# Substitutions in a nanobody against a Paenibacillus phage protein

The starting design was a nanobody modelled against a phage ABA sandwich domain-containing protein from Paenibacillus, possibly just one domain of it. All structures and binding effects here came from computation, not measurement.

Target: MTLTREEIQGIKPGRELDALIAKEVFGWHYGPYHTELRKYSTHIVAAWEVFVKFDLPSVGMYVDEDDNEWFTCNIGTHRATGKTGPEAICKCALLAVLGL

Starting nanobody: QVQLVESGGGLVQAGGSLRLSCAASGNDLTPLEAGWYRQTPGSQRELVATITRPTKGYAGNTNYVDSVKGRFTISGDNAKNTVYLQMSSLKPEDTAVYYCNLFAFRSGSSTLYPYWGQGTQVTVSS

Here is the predicted structure of the unmutated complex.
Amino acid sequence: MTLTREEIQGIKPGRELDALIAKEVFGWHYGPYHTELRKYSTHIVAAWEVFVKFDLPSVGMYVDEDDNEWFTCNIGTHRATGKTGPEAICKCALLAVLGL
Amino acid sequence: QVQLVESGGGLVQAGGSLRLSCAASGNDLTPLEAGWYRQTPGSQRELVATITRPTKGYAGNTNYVDSVKGRFTISGDNAKNTVYLQMSSLKPEDTAVYYCNLFAFRSGSSTLYPYWGQGTQVTVSS
């Protein structure tokens, strides 16, 4: 099965996203309940381990017209947004690794 | 140059208490998340506690490793740019170097940066 950009954007932070990150970014095959699976999508220090695997990544924040705060991550030409830094990082990393 | 300065470590008997402080030097940071981590020789740094600022759509949170729940409390004082870790009912296994961590935006930048302190030793004797 090939993940689409829309499917990646729709994944909620949590253990399934963490397992996907471990697999696609690090090549580690953990189940979502494995105790060694890092909490990449919910904990900023773990997310930063993903972040630093890429060349010249950035994470920023902006406020929309309704005063909602959003985080953006950029890796090359790939960009993702999320409600938290870890979410934006993990989604952007998946887009970058998968070429989407 | 931003520096995080930890204080409050030291030697304490089991069952005792310590309060760690972490002050950020500089006046150009907007903190997002602060935390305390600890490390023993030969091991990786372990999350102890984190505190996040509330954001619109999400309440801010504290988070603790299970082994310290009910004994440690993380708190912040935005006026002093300082984060605290109140440690109670200390056990010998709490012995470690404790590191302060801060993720923040600098003034004039929309980019998030991590900062780490140099660490403070906590030693709990039996």
């Amino acid at each position: 099965m090939t993940l689409t950009r829309e499917e990646i954007q729709g994944i909620k932070p949590g253990r399934e996203l963490d397992a996907l990150i471990a697999k696609e970014v690090f090549g580690w095959h953990y189940g979502p309940y494995h105790t060694e699976l890092r909490k990449y999508s919910t904990h900023i220090v773990a997310a930063w381990e993903v972040f630093v695997k890429f060349d010249l990544p950035s994470v920023g924040m902006y406020v929309d017209e309704d005063d909602n705060e959003w985080f953006t991550c950029n890796i090359g030409t790939h960009r993702a947004t999320g409600k938290t830094g870890p979410e934006a990082i993990c989604k952007c990393a998946l887009l970058a690794v998968l070429g989407l | 140059q931003v520096q995080l300065v930890e204080s409050g470590g030291g030697l304490v008997q089991a069952g005792g208490s310590l309060r760690l402080s972490c002050a950020a030097s500089g006046n150009d940071l907007t903190p997002l998340e602060a935390g305390w981590y600890r490390q023993t020789p030969g091991s990786q740094r372990e999350l102890v506690a984190t505190i996040t600022r509330p954001t619109k759509g999400y309440a801010g949170n504290t988070n603790y490793v299970d082994s310290v729940k009910g004994r440690f409390t993380i708190s912040g004082d935005n006026a002093k740019n300082t984060v605290y870790l109140q440690m109670s009912s200390l056990k010998p296994e709490d012995t470690a170097v404790y590191y302060c961590n801060l993720f923040a935006f600098r003034s004039g930048s929309s980019t998030l940066y991590p900062y780490w302190g140099q660490g403070t030793q906590v030693t709990v004797s039996s």

With each chain numbered sequentially, CDR3 lay across a largely hydrophobic surface. Its Phe103 and Pro114, with framework Tyr37 and Trp116, covered the target's helical Ile44, Val45 and Trp48, while Phe105, Ser110 and Leu112 met the target strand from Val59 to Met61. Each round modified the reference, the best design up to then. Substituted residues are the nanobody's, and their partners the target's.

## Thr55→Glu/Gly57→Tyr/Ser110→Asn

Thr55 rested against Glu69, Gly57 had no lasting partner, and Ser110 hydrogen-bonded to Met61, backbone to backbone. With these substitutions, predicted binding strengthened, and the variant became the reference. Asn110 kept the backbone bond, neither Glu55 nor Tyr57 engaged the target steadily, and the nanobody's Phe105 lost touch with Gly60. These contacts do not explain the gain.

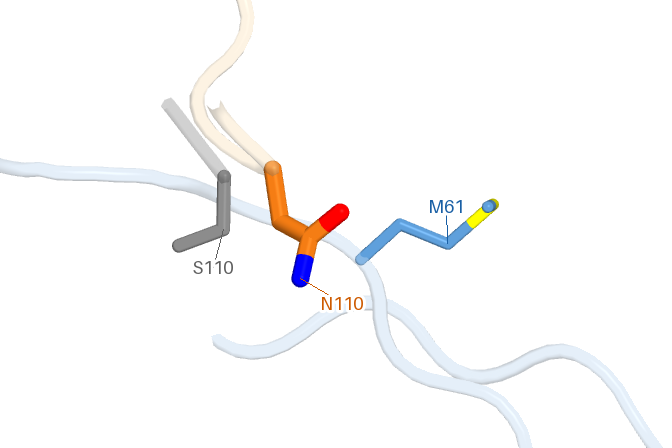
Ser110→Asn beside Met61, with the old side chain gray, the new one orange and the target blue. Here and below, any dashes link polar atoms that lie close in one sampled model; the text counts only contacts that most of the models share.

## Leu32→Met/Arg53→Asn/Leu112→Tyr

Leu32 leaned on Phe71, Arg53 formed a salt bridge with Glu69, and Leu112 both packed against Val59 and bonded to its backbone. The variant performed far worse than the reference in prediction and was dropped. It had no reliable docking position. Losing the charge pair or crowding Val59 could have been responsible.

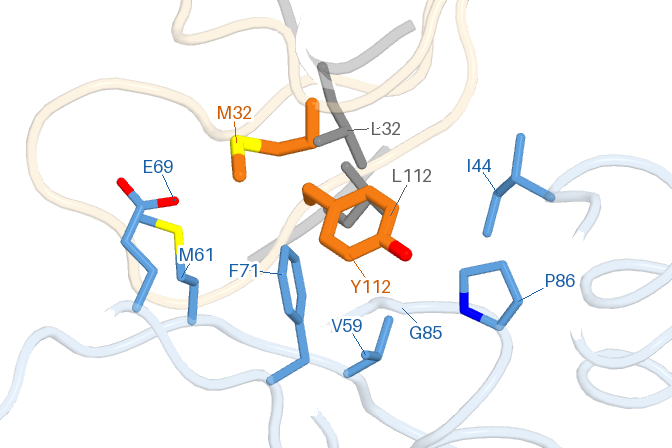
Leu112→Tyr and Leu32→Met among target residues including Val59 and Phe71.

## Phe103→Lys/Leu112→Phe

Phe103 covered Ile44, Val45 and Trp48, and Leu112 sat on Val59. With this pair, the nanobody likely ranked far below the reference as a binder. Its placement was uncertain. Burying lysine's charge against a hydrophobic helix would be costly, though the larger ring at 112 may also have mattered.

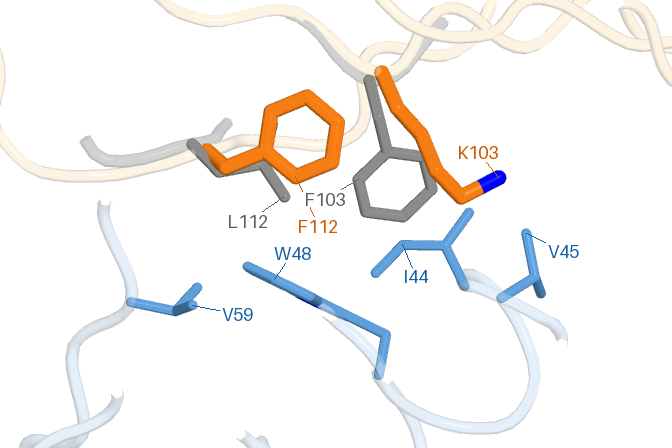
Leu112→Phe and Phe103→Lys overlaid on the reference pose, near Ile44, Val45, Trp48 and Val59.

## Glu33→Asp/Phe103→Leu

Glu33, which began against Ile44, now only grazed it, while Phe103 lay on the helix. With both replaced, the hold on the target was expected to weaken sharply. No convincing complex emerged. Leucine is hydrophobic but lacks the broad, flat ring, so it may have covered the helix poorly.

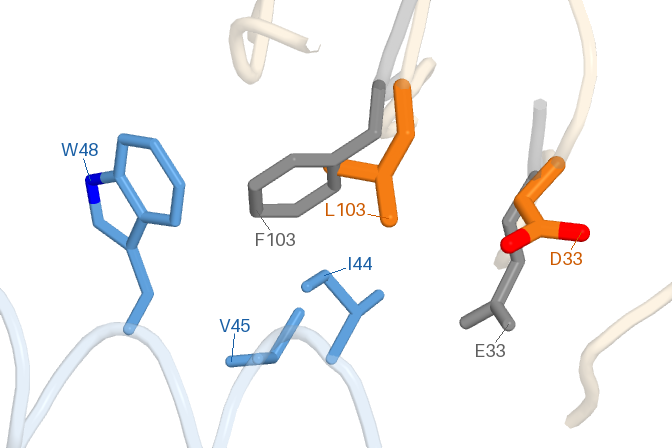
Phe103→Leu and Glu33→Asp overlaid on the reference pose, beside Ile44, Val45 and Trp48.

## Leu32→Ile/Phe105→Ala/Leu112→Ala

The original side chains touched Phe71, Met61 and Val59, respectively. Against the target, the variant fared far worse in the model. Its orientation was unresolved. The alanines removed much of CDR3's nonpolar surface facing the strand, a plausible cause.

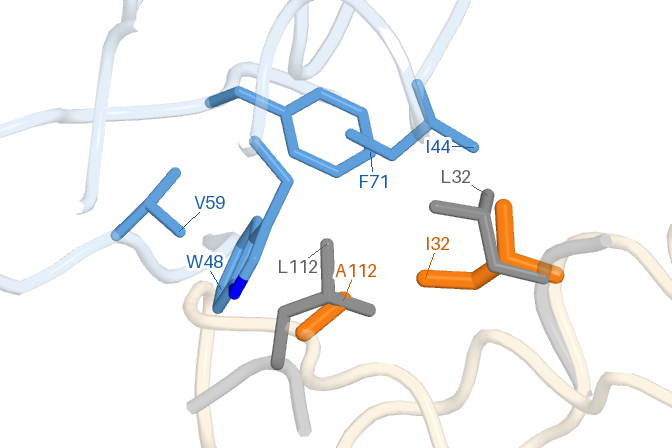
Leu112→Ala and Leu32→Ile overlaid on the reference pose, near Ile44, Trp48, Val59 and Phe71.

## Arg53→Pro/Leu112→Phe

Arg53 paired with Glu69, and Leu112 with Val59. This design likely ranked well below the reference. No contacts could be assigned with confidence. Proline removes the charge and constrains the CDR2 backbone, and phenylalanine may have fitted the leucine site badly.

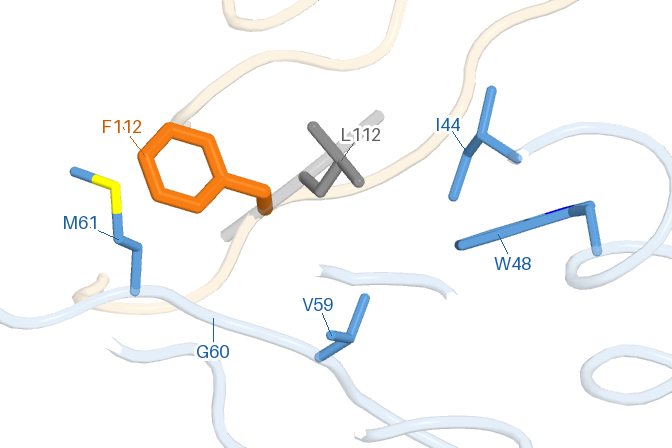
Leu112→Phe with Ile44, Trp48, Val59, Gly60 and Met61.

## Glu33→Lys/Phe105→Val/Leu112→Asn

Glu33 brushed Ile44, Phe105 rested on Met61, and Leu112 lay against Val59. With these substitutions, predicted binding fell steeply. The model found no dependable arrangement. Besides the charge reversal, valine shortened one hydrophobic contact and asparagine made another polar, probably a poor match for this strand.

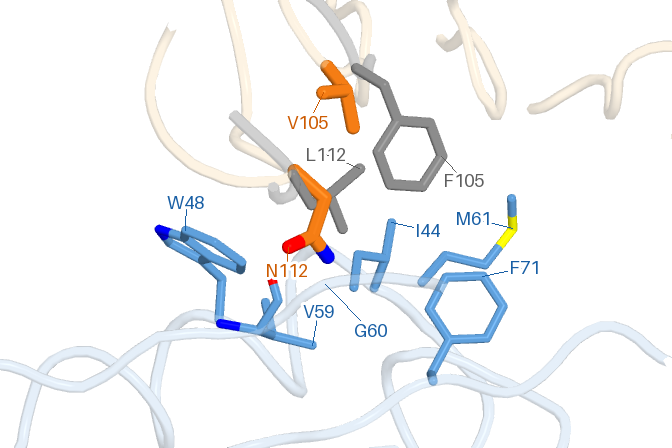
Leu112→Asn and Phe105→Val overlaid on the reference pose, near residues including Val59 and Met61.

## Asn110→Arg/Pro114→Leu

Asn110 bonded to the Met61 backbone, and Pro114 sat against Trp48. The variant was predicted to perform far worse than the reference. Its binding mode was unclear. Proline both stiffens a loop and stacks well on tryptophan, so its loss is a reasonable suspect, although arginine cannot be cleared.

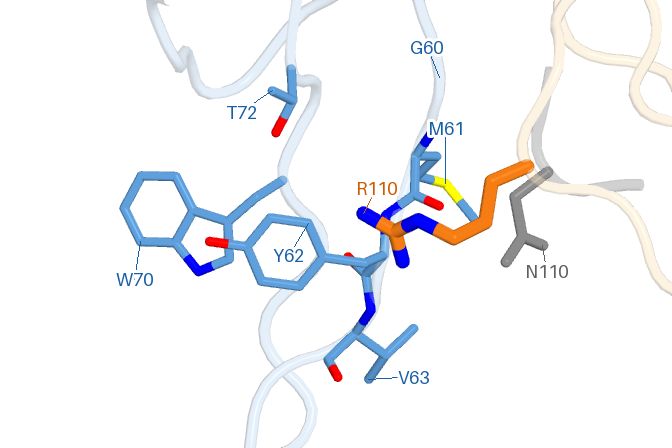
Asn110→Arg overlaid on the reference pose, near residues including Gly60, Met61 and Tyr62.

## Leu32→Ile/Arg53→Lys/Phe103→Leu

Leu32 met Phe71, Arg53 met Glu69, and Phe103 covered the helix. With these chemically conservative substitutions, the nanobody likely ranked far lower as a binder. It could not be placed reliably. Charge and hydrophobicity were preserved, suggesting that shape mattered at one or more of these positions.

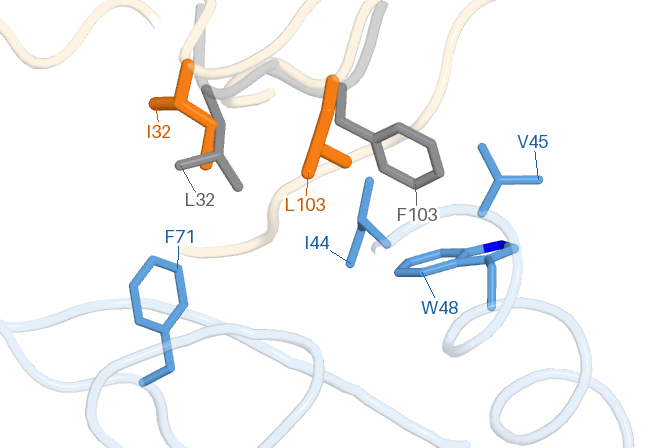
Phe103→Leu and Leu32→Ile overlaid on the reference pose, with Ile44, Val45, Trp48 and Phe71.

## Leu32→Ala/Thr111→Ala/Leu112→Phe

Leu32 contacted Phe71, Thr111 skimmed Val59 and Gly60, and Leu112 held Val59. Once they were replaced, binding was expected to weaken greatly. The docking was again doubtful. Every variant carrying Phe112 had fared badly, suggesting a poor fit, but each had other substitutions too, here including less bulk against Phe71.

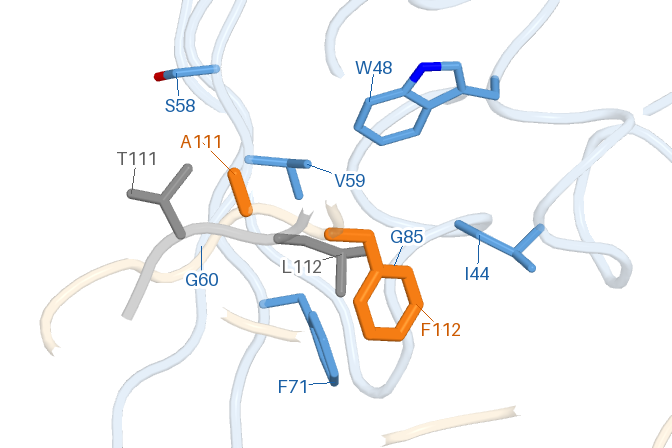
Leu112→Phe and Thr111→Ala overlaid on the reference pose, near residues including Val59 and Gly60.

## Asn110→Phe/Thr111→Ile

Asn110 made its backbone bond to Met61, while Thr111 lightly touched Val59 and Gly60. The variant performed on par with the reference in prediction and was not carried forward. Phe110 kept the bond and added packing against Met61, and Ile111 remained marginal. A backbone bond can survive very different side chains, which may explain the tolerance.

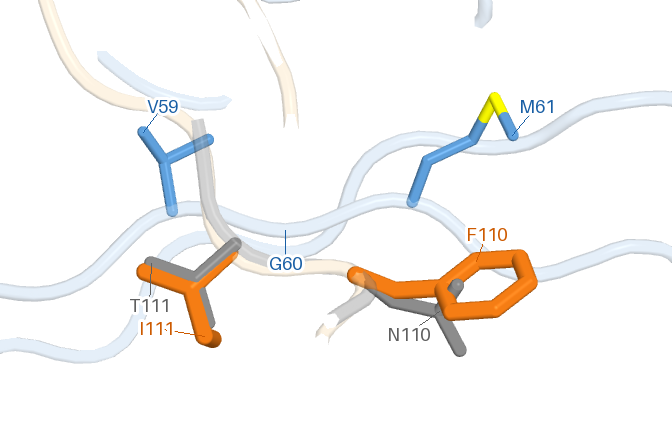
Asn110→Phe and Thr111→Ile beside Val59, Gly60 and Met61.

## Thr30→Asp/Asn110→Gly

Thr30 had no persistent target contact, and Asn110 was bonded to Met61. With this pair, the nanobody likely ranked above the reference, and it took over that role. Asp30 stayed clear of the target, and Gly110 gave up the bond, only brushing Val59 and Gly60. However, the nanobody's Phe105 regained Gly60, and its Leu112 reached Trp48. Glycine's flexibility may have let CDR3 settle more closely, though neither substitution was tested alone.

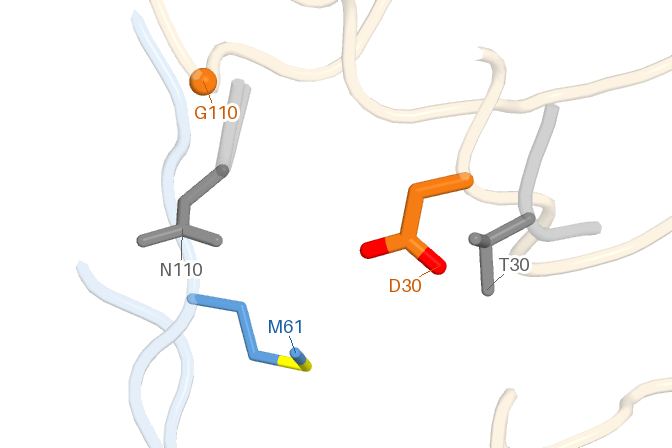
Asn110→Gly and Thr30→Asp, with the target's Met61.

## Glu33→Met/Phe105→Trp

Glu33 still grazed Ile44, and Phe105 now nestled against Gly60, Met61 and Phe71. With these substitutions, modelled binding weakened drastically. No trustworthy interface remained. Tryptophan may have been too large for the space over Gly60, though Met33 could have contributed.

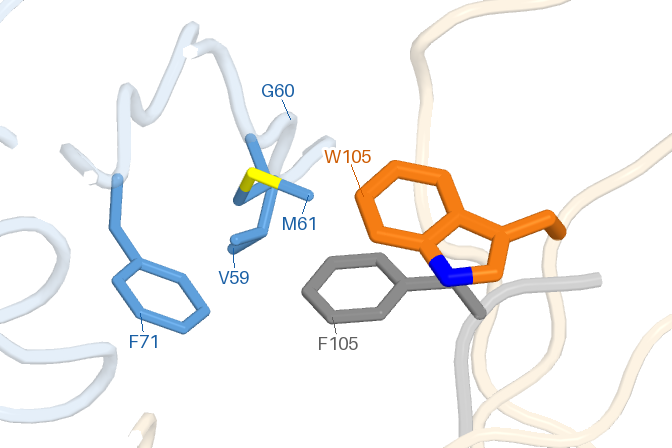
Phe105→Trp with Val59, Gly60, Met61 and Phe71.

## Ala34→Met/Tyr57→Ser

Neither Ala34 nor Tyr57 touched the target consistently. The variant's predicted performance was far below the reference's. Its position was uncertain, and direct contacts offer no explanation. Methionine at 34 might have disturbed the nanobody's own packing, or Tyr57 might have supported CDR2.

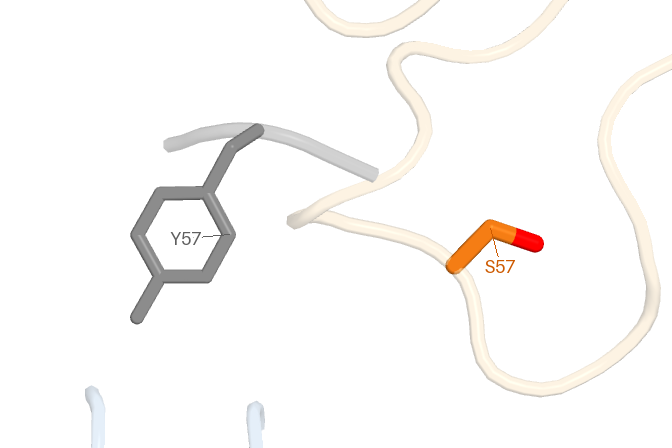
Tyr57→Ser overlaid on the reference pose, with no target residue close enough to draw.

## Leu32→Ile/Phe103→Asn

Leu32 lay against Phe71, and Phe103 against Ile44, Val45 and Trp48. This design likely ranked far beneath the reference. It yielded no credible complex. A small polar amide would cover the helix poorly, although Ile32 had also appeared only in variants that fared badly.

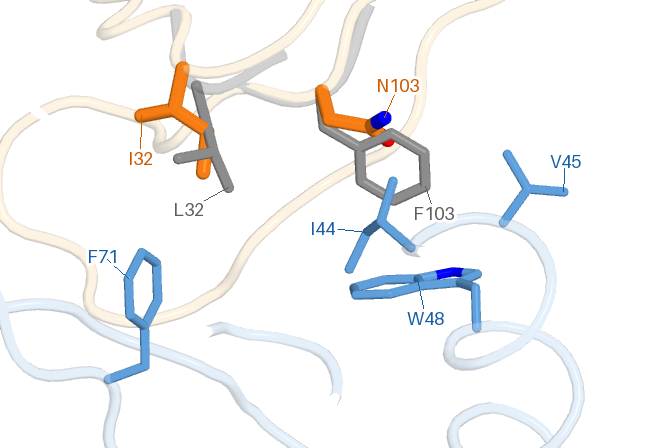
Phe103→Asn and Leu32→Ile overlaid on the reference pose, with Ile44, Val45, Trp48 and Phe71.

## Phe103→Leu/Gly110→Met

Phe103 spanned the helical patch, and Gly110 skimmed Val59 and Gly60. With both changed, predicted binding dropped heavily. The model could not settle on a placement. Position 110 had accommodated bulky phenylalanine earlier, whereas Leu103 always accompanied a large loss, making the missing ring the likelier cause.

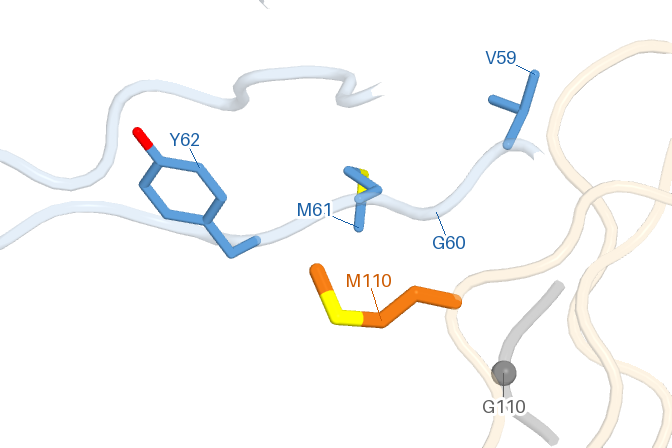
Gly110→Met overlaid on the reference pose, beside Val59, Gly60, Met61 and Tyr62.

## The final design and what the target favors

The best design came from the twelfth round and carried Thr30→Asp/Thr55→Glu/Gly57→Tyr/Ser110→Gly relative to the start. It was predicted to bind far better than the starting nanobody, with moderate confidence in its interface.

Final nanobody: QVQLVESGGGLVQAGGSLRLSCAASGNDLDPLEAGWYRQTPGSQRELVATITRPEKYYAGNTNYVDSVKGRFTISGDNAKNTVYLQMSSLKPEDTAVYYCNLFAFRSGSGTLYPYWGQGTQVTVSS

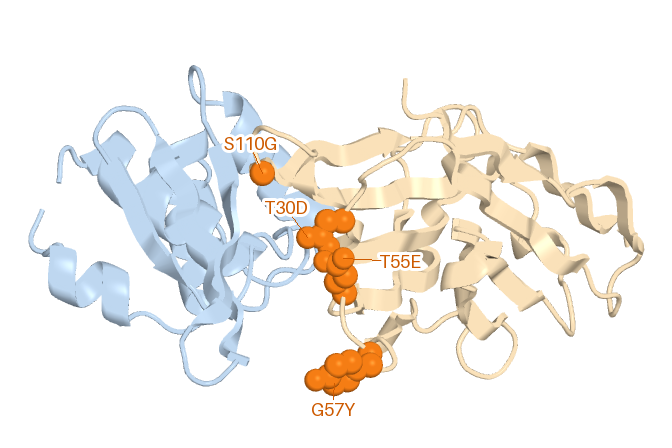
The final complex, with the target pale blue, the nanobody pale orange and side chains differing from the start as orange spheres.

The predictions favored closely fitted hydrophobic side chains on the nanobody: an aromatic Phe103 over Ile44, Val45 and Trp48, Phe105 against Gly60, Met61 and Phe71, and Leu112 against Trp48 and Val59, bonded to the latter's backbone. Leu32 on Phe71, Pro114 on Trp48, and Tyr37 and Trp116 on Val45 completed the packing. Polar support came from the nanobody's Lys56, salt-bridged to Asp67, and its Asn63, hydrogen-bonded to His43.

The predictions argued against shrinking, enlarging or adding polarity at 103, 105 and 112, and for caution at 32, 53 and 114, although every substitution was tested in combination. The room for change lay at the margins, notably position 110, where the best design had glycine and kept the hydrophobic core intact.